The binder covers a surface of the damage-inducible protein DinB, from Hyphomicrobiales, where histidine-bearing helices meet an acidic loop, an arginine-rich loop and a few exposed aromatic side chains. All structures here are modeled, so every effect on binding is a prediction, not a measurement.

Target sequence: MKDYFLMNAEYGRWANARLLDDCATLTDHEYHRDMNAVFGSVHATLNHLYATDTIWLHRFTGEGEPLETYEDILFEDLNDLREARAVLDERIIAFFQLLDPEDIHRELLFRTARRPSVTSRPFPVAVAHFFTHQTHHRSQIHLCLRQFGKSPRPIDIIHFHKAPATEEG

Starting design, a 68-residue minibinder: MPGLTEQDRRIAAEAGVDFDNPKHREIYEDYLETGDIKAPEDDPNAIKVRQFLNRRRDARREARLARR

The predicted pose of the binder on its target:
């Protein structure tokens, strides 16, 4: 199970980098345009994706800065977001590389700002949410790129599985 | 309510969100846990909570940019 989590973390790094490269073809106006996405724009959705992953990684590790909300704009500039995303993706990979196999079956305990009681979730379920939430929002952004007339590259996990990175392993 | 400022509560009220309404509370608490709104997109309660979140984001962004 650890190897499966690590594969998804490495996929996430690859998919994020690929998608953000394609987002760099947007004009500033396109990047900020309200597309009727859940958070409105590509700009807001990318910031949400970063914030959500930061909050969950803090829950997994007990380390890092606890963010208060999922919707805040943390990076105005796309290039600043790309740099921060790359750092966050390496932290995510490092967490799963160092994951103790005995921790895979633990209950994850955490608080939300709204609830005084501790929330408990099976760790594998929380990890599944973490990765599927990423795929959900990447798909929204991918659709937005198409609506602007861009030609975003495929980001299906099977395309990563055949990537040259397996040649080094 | 922990984690809500006076401004947050004003923005929530303007968006039609009432945290004493169990439907609004449940949607917001699920969001705090997961990062997602789980109700259908056309649910009037989810629409209000989403508007609150977008307005809070915009207000905090404006305040942050004004400090520069």
């Amino acid at each position: 199970m650890k190897d499966y989590f690590l594969m998804n973390a490495e996929y996430g790094r690859w998919a994020n980098a690929r998608l953000l490269d394609d987002c760099a073809t947007l004009t500033d106006h396109e990047y900020h345009r309200d597309m009727n996405a859940v958070f409105g724009s590509v700009h807001a959705t990318l910031n949400h994706l970063y914030a959500t992953d930061t909050i969950w990684l803090h829950r997994f590790t007990g380390e890092g800065e606890p963010l208060e909300t999922y919707e805040d704009i943390l990076f105005e500039d796309l290039n600043d977001l790309r740099e921060a995303r790359a750092v966050l993706d390496e932290r995510i990979i490092a967490f799963f590389q160092l994951l103790d196999p005995e921790d895979i079956h633990r209950e994850l305990l955490f608080r939300t700002a709204r609830r005084p009681s501790v929330t408990s979730r099976p760790f594998p379920v929380a990890v599944a949410h973490f990765f599927t939430h990423q795929t959900h929002h990447r798909s929204q952004i991918h659709l937005c790129l198409r609506q602007f007339g861009k030609s975003p590259r495929p980001i299906d996990i099977i395309h990563f599985h055949k990537a040259p990175a397996t040649e080094e392993g | 309510m922990p984690g809500l400022t006076e401004q947050d509560r004003r923005i929530a009220a303007e968006a039609g969100v009432d945290f004493d309404n169990p439907k609004h509370r449940e949607i917001y608490e699920d969001y705090l846990e997961t990062g997602d709104i789980k109700a259908p997109e056309d649910d009037p309660n989810a629409i209000k909570v989403r508007q609150f979140l977008n307005r809070r984001r915009d207000a905090r962004r404006e305040a942050r940019l004004a400090r520069r």

Mutations are always in the binder, and the residues they contact belong to the target. Each step is compared with the working design, initially the starting sequence, and is carried forward only if it ranks higher.

Step 1 combines p.Leu53Asn and p.Arg64Glu. Leu53 grazes Glu71, while Arg64 hydrogen-bonds to the Ile73 backbone and forms a salt bridge with Glu76. Predicted binding is much weaker, with no reliable pose. Placing a carboxylate opposite Glu76 plausibly turns attraction into repulsion.

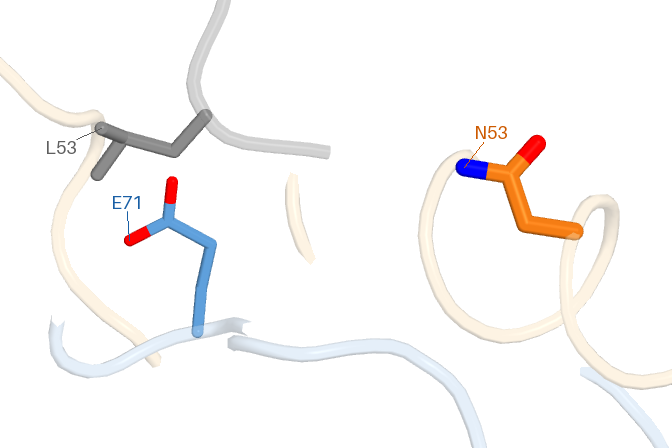
p.Leu53Asn near target Glu71, overlaid on the earlier pose, with the old side chain gray, the new one orange and target residues blue. Each close-up shows one of several predicted models, with close polar atoms joined by dashes; the text follows the consensus of the predictions, so the two can differ.

Step 2 brings p.Glu29Arg, p.Thr34Ile and p.Leu53His. Glu29 pairs with Arg115, Thr34 rests against His129 and bonds to it through its backbone, and Leu53 skims Glu71. The variant ranks far lower and cannot be placed confidently. Arginine facing Arg115 is one likely liability.

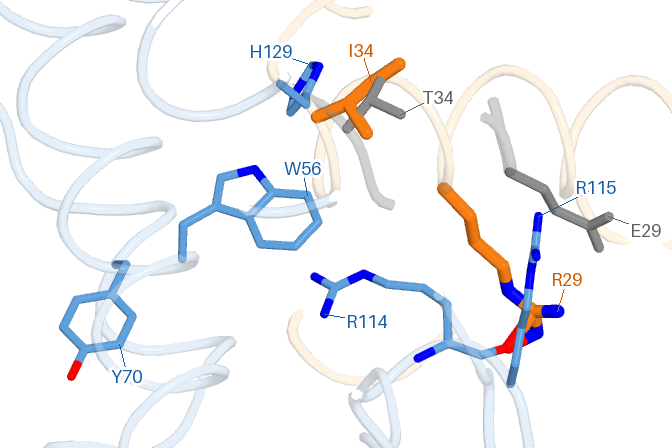
p.Thr34Ile and p.Glu29Arg with target Trp56, Arg115 and His129.

Step 3 tries p.Glu33Met and p.Arg61Phe. Glu33 lies against Phe110, pairs with Arg121 and makes backbone hydrogen bonds to Arg59 and Tyr70; Arg61 touches Ile73 and pairs with Glu76. The mutations are expected to hurt badly, and the pose is uncertain. Neither hydrophobic replacement can form a salt bridge, which may explain the loss.

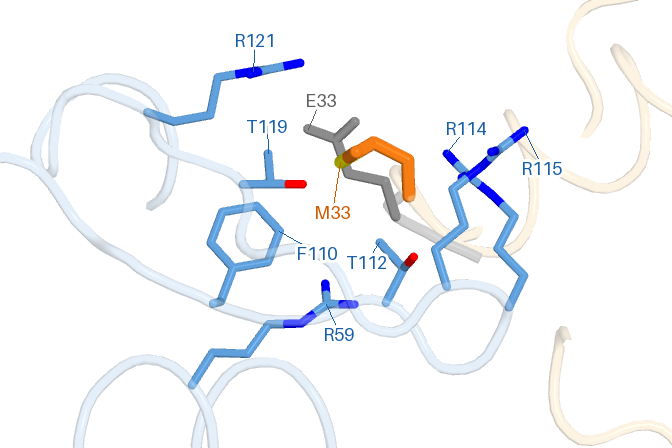
p.Glu33Met with target Arg59, Phe110 and Arg121.

Step 4 makes p.Glu29Ile, p.Arg57Glu and p.Arg60Gln. Glu29 pairs with Arg115 and Arg60 with Asp72, while Arg57 bonds to the Phe39 backbone and lies along Glu71, Asp72 and Ile73. The design falls far behind in the prediction, without a dependable placement. Trading positive charge for negative beside the acidic loop probably contributes.

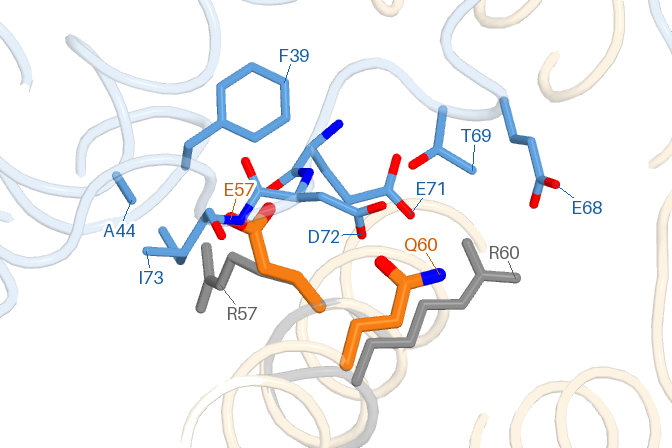
p.Arg57Glu and p.Arg60Gln overlaid on the earlier pose, with target Phe39, Glu71 and Asp72.

Step 5 changes the same arginines with p.Arg57Gln and p.Arg60Tyr, adding p.Pro2Asp where proline brushes Ala113 and Arg114. This is predicted to weaken binding greatly. Gln57 keeps only Glu71, Tyr60 grazes Thr69 and Asp72, and Asp2 just reaches Arg114. Binder Tyr31 also loses its bond to the Glu71 backbone. Neutral side chains seem unable to replace the arginines' reach and charge.

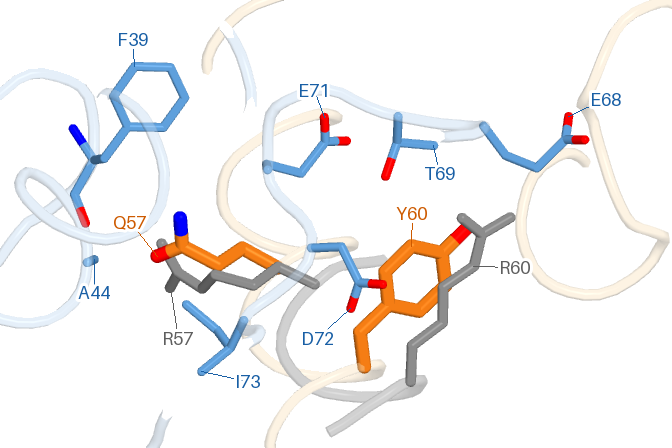
p.Arg57Gln and p.Arg60Tyr with target Phe39, Thr69, Glu71 and Asp72.

Step 6 joins p.Glu29Lys, p.Leu32Val and p.Glu33Gln. The glutamates pair with Arg115 and Arg121; Leu32 contacts Arg114 and bonds through its backbone to Arg59 and Tyr70. The result ranks far lower, with no trustworthy pose. Stripping negative charge from a helix that faces arginines is a likely cause.

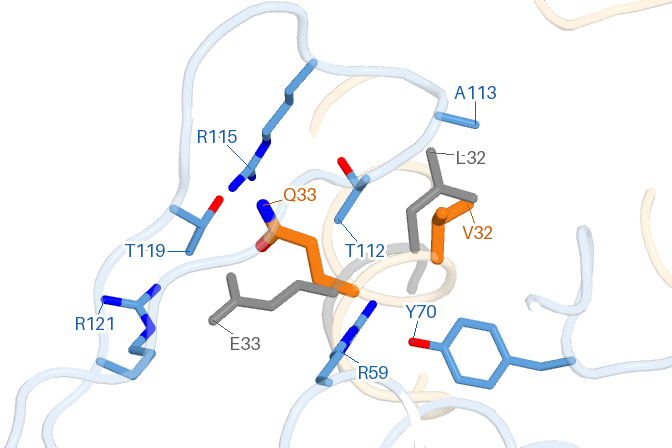
p.Glu33Gln and p.Leu32Val overlaid on the earlier pose, with target Tyr70, Arg115 and Arg121.

Step 7 pairs p.Arg50Tyr with p.Leu53His, at positions that lean on Val38 and graze Glu71, respectively. Predicted binding drops sharply, and no clear pose emerges. These modest original contacts do not explain so large a loss.

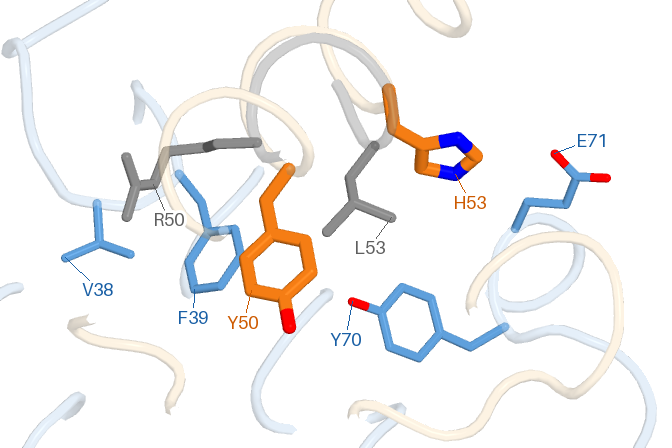
p.Arg50Tyr and p.Leu53His with target Val38, Phe39 and Glu71.

Step 8 introduces p.Tyr31Val, p.Arg50Phe and p.Arg64Phe. Tyr31 nestles against Phe39 and Tyr70 and hydrogen-bonds to Glu71; Arg50 meets Val38, and Arg64 holds Ile73 and Glu76. The set is expected to hurt severely, leaving the placement unresolved. Valine probably cannot fill the tyrosine's space, and Phe64 offers Glu76 no charge.

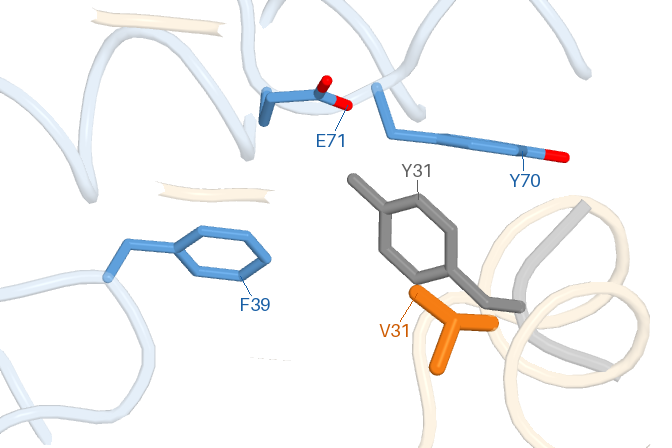
p.Tyr31Val overlaid on the earlier pose, with target Phe39, Tyr70 and Glu71.

Step 9 tests p.Pro2Glu, p.Leu32Val and p.Glu33Asp. Pro2 skims Ala113 and Arg114, Leu32 touches Arg114, and Glu33 spans Phe110 and Arg121. The variant ranks lower. Glu2 meets Pro116, and Val32 shifts to Thr112 and loses its backbone bond to Arg59. Asp33 keeps the Arg121 salt bridge but misses Phe110, so length may matter alongside charge. Valine's poor fit in helices could also contribute.

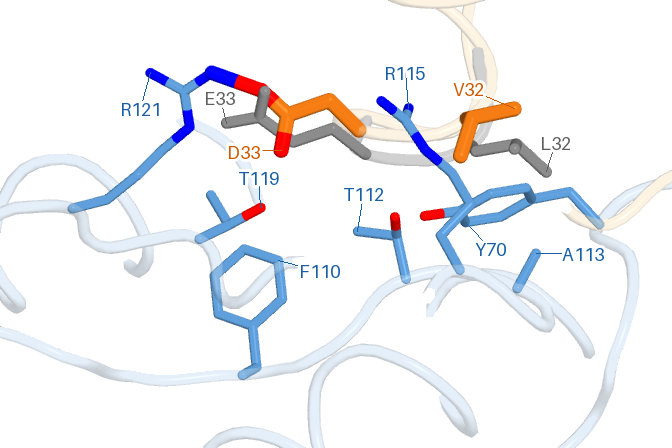
p.Glu33Asp and p.Leu32Val with target Phe110, Thr112 and Arg121.

Step 10 applies p.Tyr31Phe, p.Leu53Ile and p.Arg61Met. Tyr31 hydrogen-bonds to Glu71, Leu53 brushes it, and Arg61 pairs with Glu76. Predicted binding is far weaker. Phe31 touches Phe39, His48 and Tyr70, Ile53 reaches Phe39, and Met61 lies along Leu74, Phe75 and Glu76. Yet position 31's hydrogen bonds and position 61's salt bridge vanish, and binder Arg57 slips off Glu71 and Ile73. The added packing apparently cannot repay the lost polar contacts.

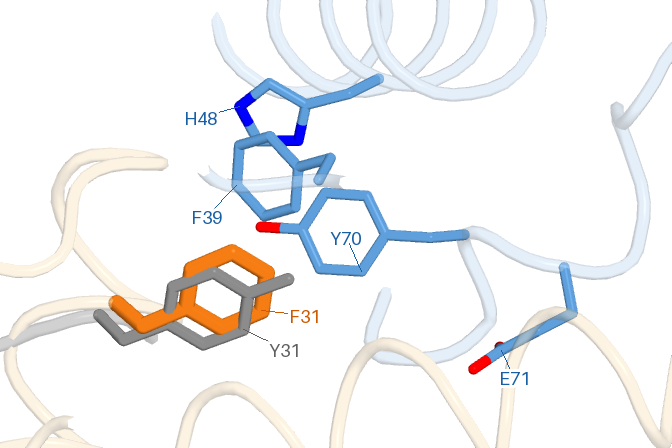
p.Tyr31Phe with target Phe39, His48, Tyr70 and Glu71.

Step 11 groups p.Tyr28Thr, p.Leu53Ala and p.Arg61Leu. Tyr28 rests on Arg114, Leu53 grazes Glu71, and Arg61 engages Ile73 and Glu76. The design comes out far behind in the prediction, with no settled pose. Losing the charge at 61 is again a suspect, though not an isolated one.

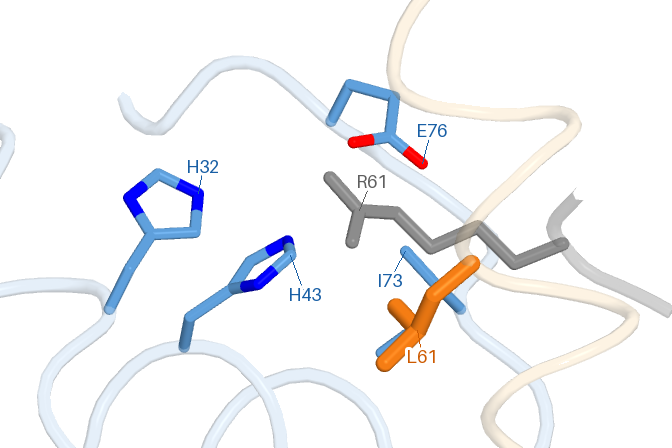
p.Arg61Leu overlaid on the earlier pose, with target His43, Ile73 and Glu76.

Step 12 makes p.Glu14Asp, p.Leu32Ala and p.Asn54Leu. Glu14 has no lasting contact, Leu32 touches Arg114, and Asn54 skims Val38 and Phe39. Together they are predicted to strengthen binding, and this becomes the working design. Leu54 sits against Phe39, Ala32 leaves Arg114 but retains its backbone bonds to Arg59 and Tyr70, and Asp14 stays off the target. The gain comes despite binder Arg60 losing its salt bridge to Asp72. Leucine plausibly suits the aromatic ring, and alanine may suit the helix better than valine did, but credit cannot be divided.

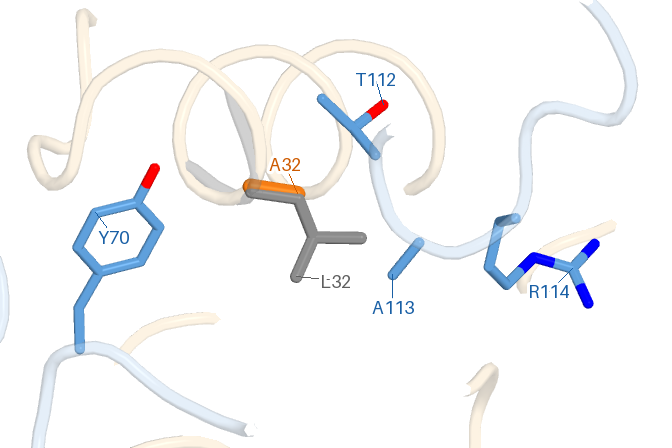
p.Leu32Ala with target Tyr70, Thr112 and Arg114.

Step 13 combines p.Asp8Glu and p.Asp20Ser, neither aspartate having a steady partner. The pair ranks higher and is carried forward. Glu8 forms a salt bridge with Arg114, which also bonds to the backbone of binder Gly3, while Ser20 makes no steady contact. Glutamate's extra methylene likely supplies the reach, and its charge may offset binder Arg56, now close to Arg114. A contribution from Ser20 remains possible.

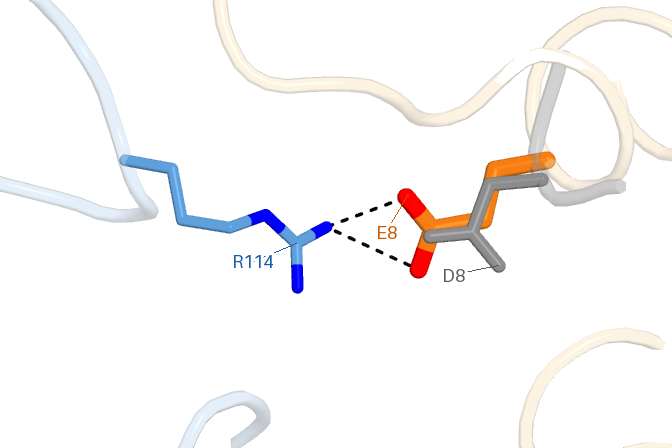
p.Asp8Glu with target Arg114.

Step 14 tries p.Pro2Phe, p.Glu8Arg and p.Glu29Leu. Pro2 now brushes Arg115, and the glutamates pair with Arg114 and Arg115. Predicted binding is much weaker, and the pose is unreliable. The arginine-rich loop loses its acidic partners and faces added positive charge, a probable mismatch.

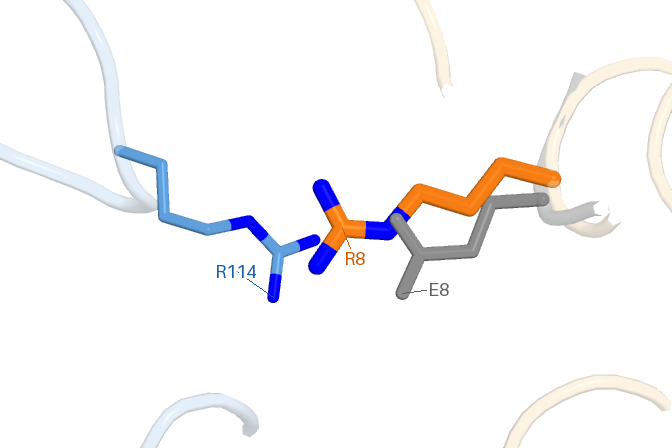
p.Glu8Arg overlaid on the earlier pose, with target Arg114.

Step 15 brings p.Gly3Gln, p.Glu8Tyr and p.Asp36Tyr. Gly3 and Glu8 hold Arg114, and Asp36 hydrogen-bonds to His133. The variant ranks far lower, with no convincing placement. Tyr8 cannot form the salt bridge, and Tyr36 may crowd the target's histidines.

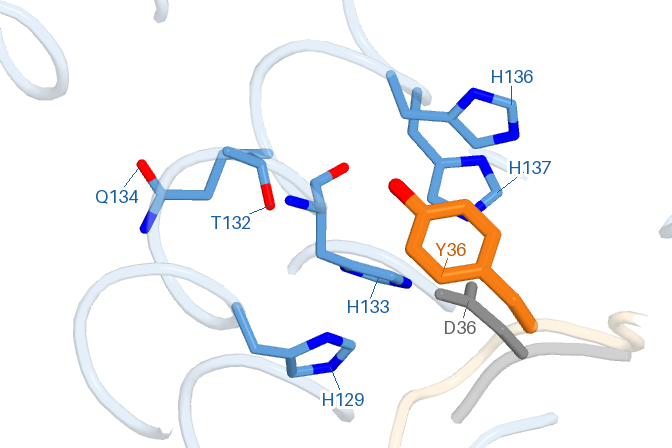
p.Asp36Tyr overlaid on the earlier pose, with target His129, His133 and His137.

Step 16 pairs p.Pro2Glu with p.Gln7Leu. Pro2 grazes Arg115, and Gln7 has no stable contact. Predicted binding is essentially unchanged, so the working design stays. Glu2 touches Pro116 without forming a salt bridge, and Leu7 finds no partner. This hints that the loss in step 9 arose at positions 32 or 33.

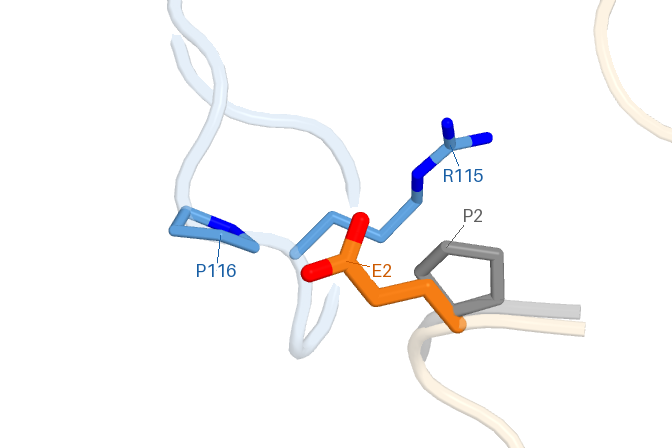
p.Pro2Glu with target Arg115 and Pro116.

The best design overall is that of step 13, carrying p.Asp8Glu, p.Glu14Asp, p.Asp20Ser, p.Leu32Ala and p.Asn54Leu. It ranks far above the start and has a confidently modeled interface, in which binder Arg60 pairs with Glu68 and Asp72.

Final design: MPGLTEQERRIAADAGVDFSNPKHREIYEDYAETGDIKAPEDDPNAIKVRQFLLRRRDARREARLARR

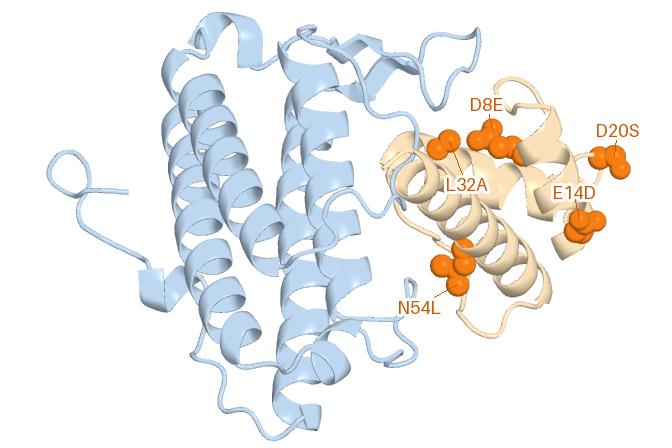
The final complex, with the target pale blue, the binder pale orange and side chains that differ from the start as orange spheres.

Although mutations were only tried in groups, the predictions favor a binder that matches each charged patch. Glutamates at binder positions 8, 29 and 33 meet target Arg114, Arg115 and Arg121, while arginines at 57, 60, 61 and 64 line the acidic loop from Glu68 to Glu76. Between them, binder Tyr31 offers a ring to Phe39 and Tyr70 and a hydroxyl to Glu71, Leu54 covers Phe39, and Arg50 holds the Ala37 and Val38 backbone. Binder residues 32 to 35 bond through their backbone, with alanine sufficient at 32, and Asp36 reaches His133. The predictions disfavor reversing or neutralizing these charges, shortening Glu33, and exchanging polar contacts for hydrophobic bulk. They also advise caution with binder Leu53, since every variant that replaces it ranks far lower despite its slight contact.